The RNA-binding protein KhpA, from an unclassified Gracilibacteria bacterium, poses a problem of mixed chemistry. Its site spans strands, helices and loops, where acidic and basic side chains lie among nonpolar ones, so a binder must cover greasy surface while accommodating charges of both signs. The binder here is a nanobody, mutated round by round. All structures and changes in binding are computed predictions, not measurements.

The target sequence is: MNEIQFLDYIVKSIVTNKDAVKIERKEDELGVLLTLSLDKADMGTIIGKGGNTINSIRTLVRIFGLQIDKKINIKVLD

The starting nanobody is: QVQLVESGGGLVQAGGSLRLSCAVSGRTSSIAVYGWFRQAPGKEREFVAGIRTKDGRTYVADSAKGRFTISRDNAKNSVYLQMDSLKPEDTALYYCAADRWFQEEFVRSRLIYDYWGQGTQVTVSS

The predicted pose of the binder on its target:
Amino acid sequence: MNEIQFLDYIVKSIVTNKDAVKIERKEDELGVLLTLSLDKADMGTIIGKGGNTINSIRTLVRIFGLQIDKKINIKVLD
Amino acid sequence: QVQLVESGGGLVQAGGSLRLSCAVSGRTSSIAVYGWFRQAPGKEREFVAGIRTKDGRTYVADSAKGRFTISRDNAKNSVYLQMDSLKPEDTALYYCAADRWFQEEFVRSRLIYDYWGQGTQVTVSS
Repeated sequence: MNEIQFLDYIVKSIVTNKDAVKIERKEDELGVLLTLSLDKADMGTIIGKGGNTINSIRTLVRIFGLQIDKKINIKVLD
Repeated sequence: QVQLVESGGGLVQAGGSLRLSCAVSGRTSSIAVYGWFRQAPGKEREFVAGIRTKDGRTYVADSAKGRFTISRDNAKNSVYLQMDSLKPEDTALYYCAADRWFQEEFVRSRLIYDYWGQGTQVTVSS
């Protein structure tokens, strides 16, 4: 399982419109950036109250990245 | 949402100094980090310096440490890059960049920044 599959699994387990979930991956010398696009109706679900849900997802993906020696960051596209 | 306009570039002799300015407009209260990047011909944009808006903590590329200083004037909505002891290898198009999110591990990554200016040319002659 790679970092795209990991984030995809988490997000699709939470959102209503799974078909709108798109993840793009870019990498440079400092690490990996995953950009997450999703249905606007699911934005509140993914962000969560006070950003708590997206911050938890970032933490899990960061820990996953440590297991594969990669620094991984996530941006949610609005 | 956010617009960035750089100024202050020009031609300068090696050993000289320049101060770049970045005028910031739009929804500036949401910005968590500003950065300066530069791009020499045939190269990718590289990080020069960054500043976190929350507390003013600064980050400077190894190639610029001791020579370049980033600062911010919140009242003027401006970000500055003071460049001293300039070298011919500093010749590049310098870009101001901004983002609404700050993550320390990625402050040096050009990929994280959503907002960019058009750049100001700095040319250092030997």

Residues are numbered sequentially along each chain, without an antibody scheme. Mutations lie in the nanobody's CDR3 loop unless otherwise noted.

The first round pairs R110Y with L111N. R110 forms a salt bridge with the target's E29, and L111 rests against its strand residues K26, E27 and D28. Does predicted binding drop? Yes, it drops, and the variant has no reliable placement. Losing either the charge pair or the nonpolar cover could be responsible. The starting design stays.

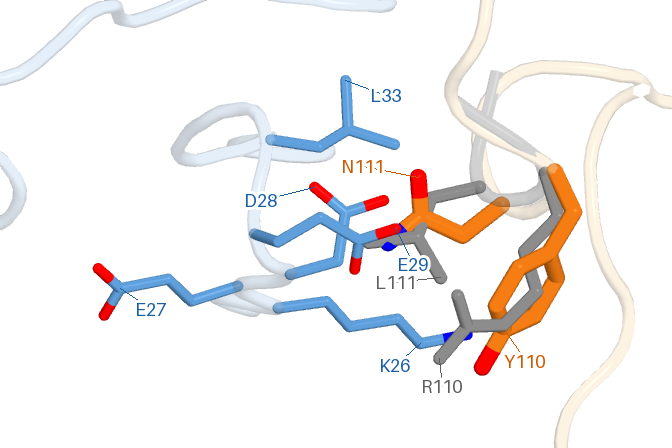
R110Y and L111N beside target K26, E27, D28 and E29, with old side chains gray, new ones orange and target residues blue. Here and below, any dashes link polar atoms that lie close in one sampled model; the text counts only contacts that most of the models share.

Next come Q103G and V107P. Q103 hydrogen-bonds to the target's N73, while V107 has no lasting contact. If these were the only differences, would predicted binding remain the same? No, it would increase, and both are kept. G103 only grazes the target's R58 and P107 makes no steady contact, but the pose shifts. The binder's F102 gains the target's G51 and I54 and a backbone hydrogen bond to R58, while its W101 and F106 lose some packing. Glycine's freedom or proline's rigidity may reshape the loop.

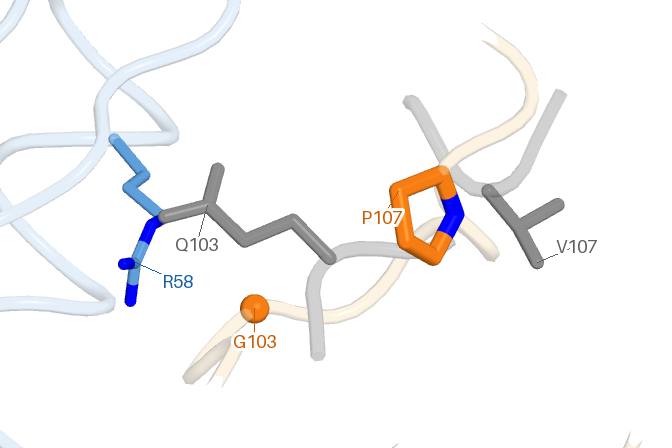
Q103G and V107P, with target R58.

D99 and D114 both form salt bridges with the target's K75. Is the binder improved by D99M with D114S? It appears not; predicted binding worsens sharply, with no dependable pose. The likely cost is stripping this lysine of its acidic partners.

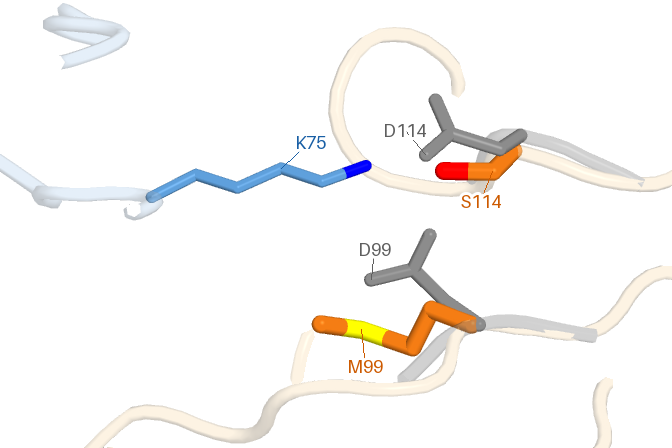
D99M and D114S, with target K75.

L111N now comes alone, replacing the leucine against target residues K26 to D28. Would this variant lose grip? Yes, its predicted grip would loosen greatly, leaving its position uncertain. Leucine probably covers the strand's backbone and side-chain carbons in a way that polar asparagine cannot.

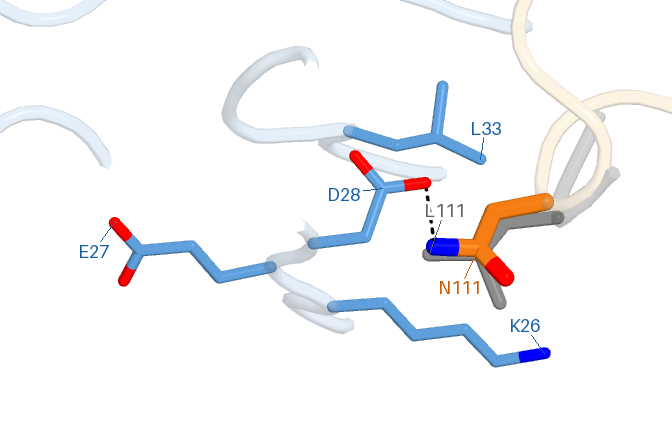
L111N, with target K26, E27, D28 and L33.

F102 touches the target's I47, G51 and I54, and L111 lines its strand. Do F102A and L111E leave the target bound more firmly? No, far less firmly in the prediction, and no clear pose emerges. Alanine gives up the ring, and glutamate brings negative charge toward the target's E27 and D28; either could hurt.

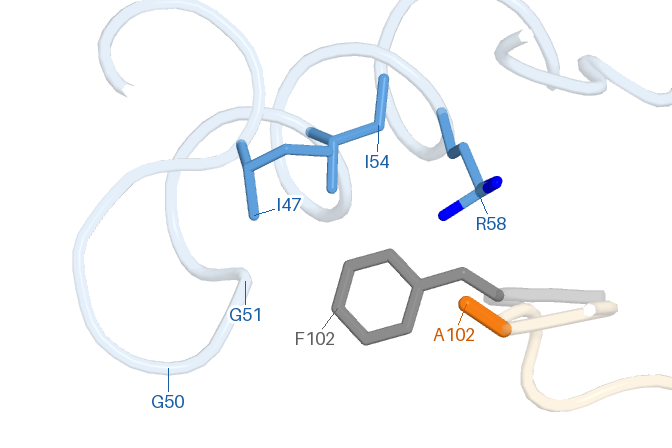
F102A, with target I47, G51, I54 and R58.

R100Y replaces the salt-bridge partner of the target's D78, and L111Y replaces the leucine on the strand. How should this variant rank against the best design so far? Far below it in predicted binding, without a trustworthy pose. The lost charge may matter, or tyrosine may be too bulky at 111.

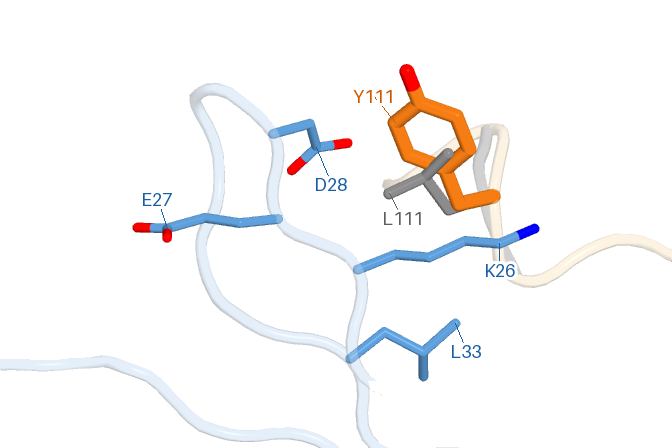
L111Y, with target K26, E27, D28 and L33.

S109 hydrogen-bonds to the target's D28, which L111 also touches. Judge S109R with L111N: does predicted binding drop? Yes, steeply, and the binder cannot be placed reliably. L111N does comparable harm alone, so all we learn of arginine is that it offers no rescue.

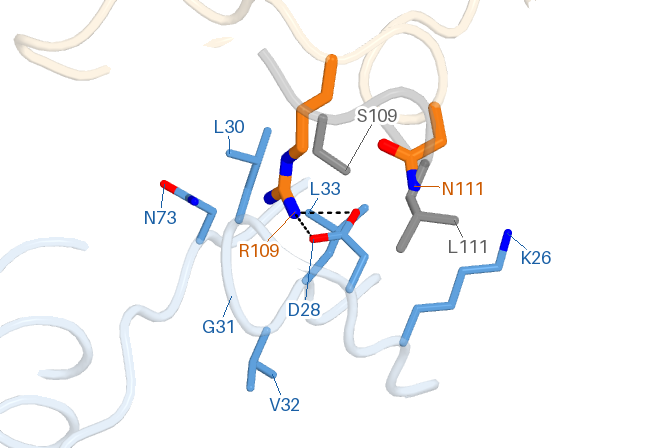
S109R and L111N, with target K26, D28, L30 and N73.

The same serine, bonded to the target's D28, now changes by S109Q. If that were the only difference, would predicted binding remain the same? No, it would increase, and S109Q is carried forward. Glutamine keeps the D28 bond, adds hydrogen bonds to the target's N73 and G31 backbone, and leans on D28 and L30. Its longer reach plausibly ties neighboring strands to the loop. Elsewhere, the binder's F102 trades target G51 and I54 for D78, its W101 regains R58, its framework E44 meets E29, and its E105 loses a salt bridge to K71.

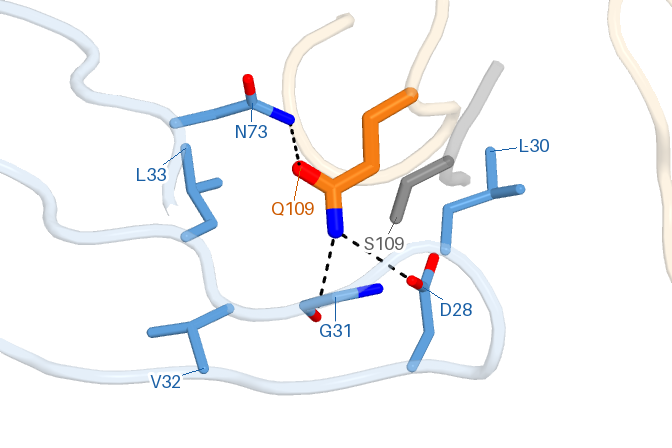
S109Q, with target D28, L30, G31 and N73.

E105 pairs with the target's helical R62, and R110 now with both D28 and E29. Is the binder improved by E105L with R110L? It appears not; predicted binding is much worse and the pose unresolved. Leucines cannot form these salt bridges, which probably explains the loss.

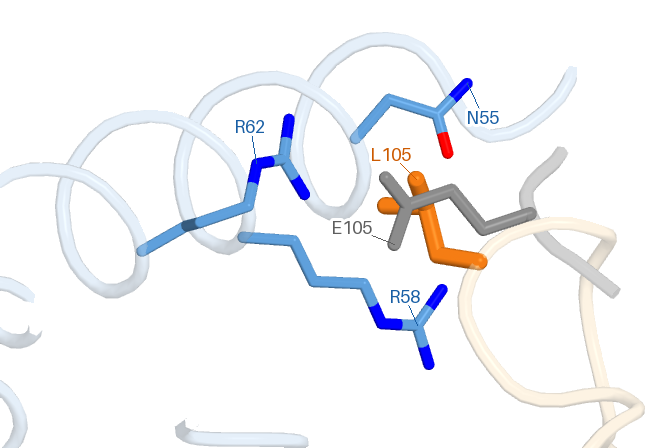
E105L, with target N55, R58 and R62.

A32, in the binder's CDR1, has no steady target contact. I112 sits against the target's L33 and makes a backbone hydrogen bond to K75. Would A32L with I112Y lose grip? Yes, the predicted grip would loosen greatly, with no settled pose. Both side chains grow, so crowding is possible, but this round cannot say where.

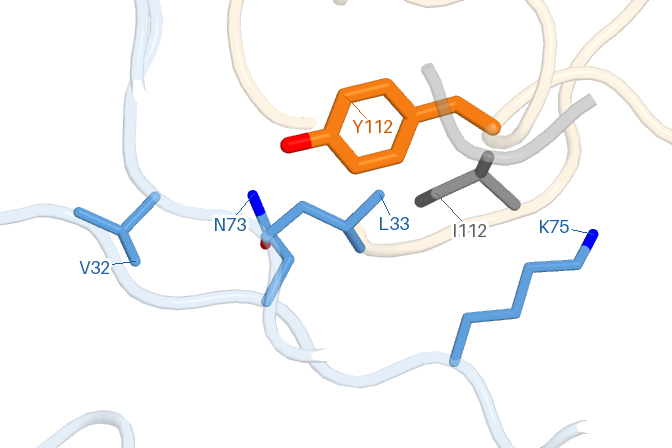
I112Y, with target V32, L33, N73 and K75.

R100 pairs with the target's D78, and R110 with D28 and E29. Do R100F and R110E leave the target held more firmly? No, far less firmly by prediction, and placement is uncertain. Both positive charges vanish, and glutamate at 110 would likely repel the acids that arginine attracts.

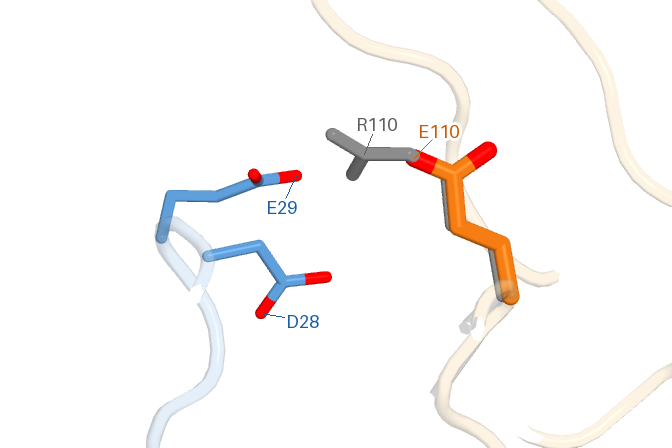
R110E, with target D28 and E29.

E105F and D114Q replace acids paired with the target's R62 and K75, respectively. Where should this variant rank? Far below the best design so far in predicted binding, with no credible pose. Neutral side chains presumably serve these basic residues poorly, though the two effects cannot be separated.

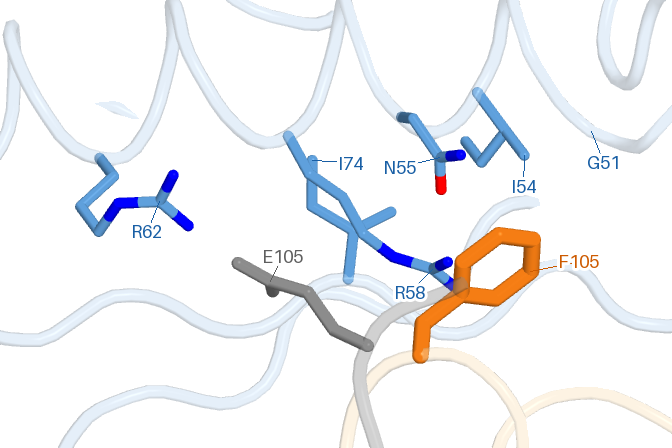
E105F, with target N55, R58 and R62.

R100 bridges to the target's D78, and L111 now touches E27 and D28. Judge R100S with L111E: does predicted binding drop? Yes, sharply, and the pose is undetermined. Removing a positive charge and adding a negative one probably suits neither acidic neighborhood.

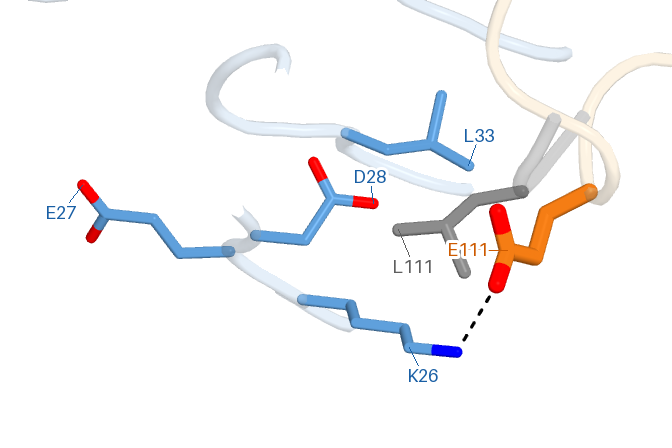
L111E, with target K26, E27, D28 and L33.

F102 now lies against the target's M43, I47 and D78, and D114 pairs with K75. If F102W and D114N were the only differences, would predicted binding remain the same? No, it would decrease greatly. Tryptophan keeps the target's I47 and the backbone bond to R58 but otherwise lies against G50, G51 and I54. N114 hardly reaches K75, and the binder's W101 loses target I74 and K75. The missing charge, the larger ring or both may unsettle the hold around that lysine.

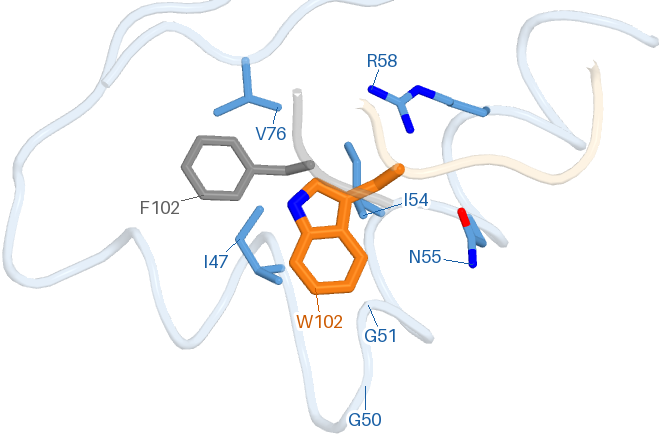
F102W, with target I47, G50, G51, I54 and R58.

I112Y now comes alone, at the isoleucine that touches the target's L33 and bonds to K75 through the backbone. Is the binder improved? It appears not; predicted binding falls far, with no reliable pose. Tyrosine therefore does harm without A32L, perhaps because its ring cannot fit while the backbone stays close enough to bond.

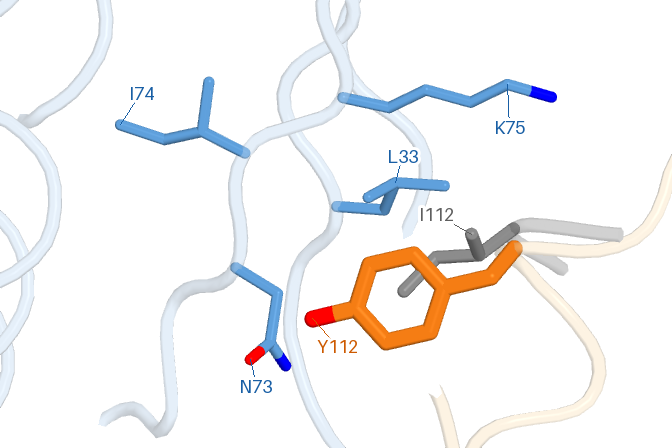
I112Y, with target L33, N73, I74 and K75.

E104 rests on the target's helical N55 with a backbone hydrogen bond, and E105 pairs with R62. Would E104D with E105D lose grip? No, the predicted grip would tighten greatly, and both are kept. D104 retains its contacts and adds a hydrogen bond to N55, while D105 preserves the salt bridge. Shorter acids may hold the same charge in place with less flexibility, though neither is tested alone.

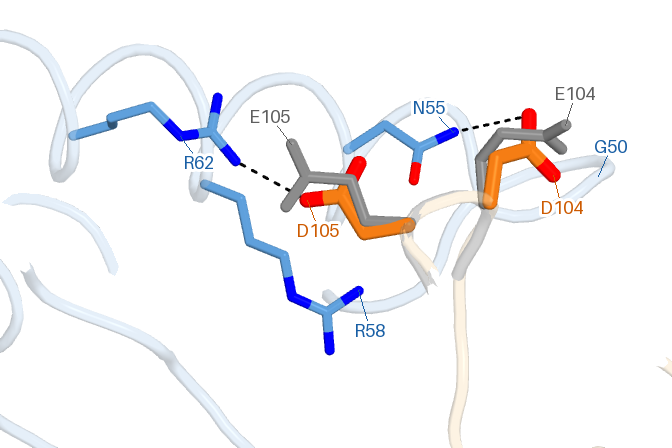
E104D and E105D, with target N55, R58 and R62.

G103 lightly brushes the target's I54, N55 and R58, while Q109 bonds to D28, G31 and N73. Do G103Q and Q109S, which restore the starting residues, leave the target bound more firmly? No, far less firmly in the prediction, with no clear pose. Serine likely forfeits glutamine's reach, and a side chain at 103 may crowd the helix.

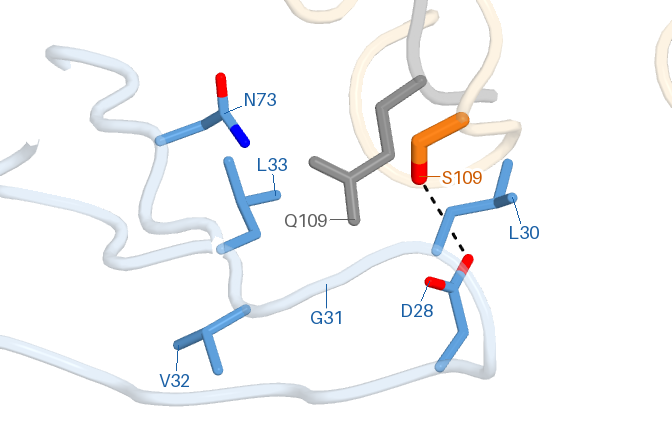
Q109S, with target D28, L30, G31 and N73.

The best design overall carries Q103G, E104D, E105D, V107P and S109Q. It is predicted to bind far better than the start, with a confidently modelled interface.

Its sequence is: QVQLVESGGGLVQAGGSLRLSCAVSGRTSSIAVYGWFRQAPGKEREFVAGIRTKDGRTYVADSAKGRFTISRDNAKNSVYLQMDSLKPEDTALYYCAADRWFGDDFPRQRLIYDYWGQGTQVTVSS

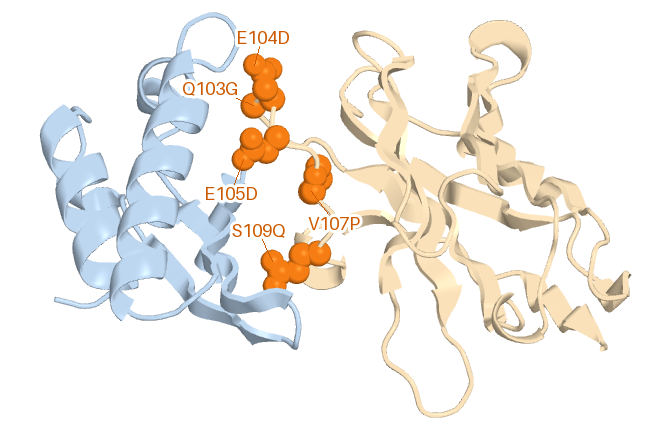
The final complex, with the target pale blue, the binder pale orange and side chains that differ from the start as orange spheres.

For this target, the predictions favor a CDR3 that matches each local charge: acids at binder positions 99 and 114 for the target's K75, and arginines at 100 for D78 and at 110 for D28 and E29. Along the helix, they favor aspartates at 104 and 105 facing N55 and R62, in a loop with G103 and P107. On the strands, they favor glutamine at 109 for hydrogen bonding, leucine at 111 and isoleucine at 112. The binder's W101 supplies an aromatic face for target R58, I74 and K75, and its F102 another for M43 and I47.

The clearest things to avoid are asparagine at 111 and tyrosine at 112, each of which lowers predicted binding on its own. The predictions also disfavor neutralizing or reversing the paired charges and resizing F102, although that evidence comes only from combined mutations.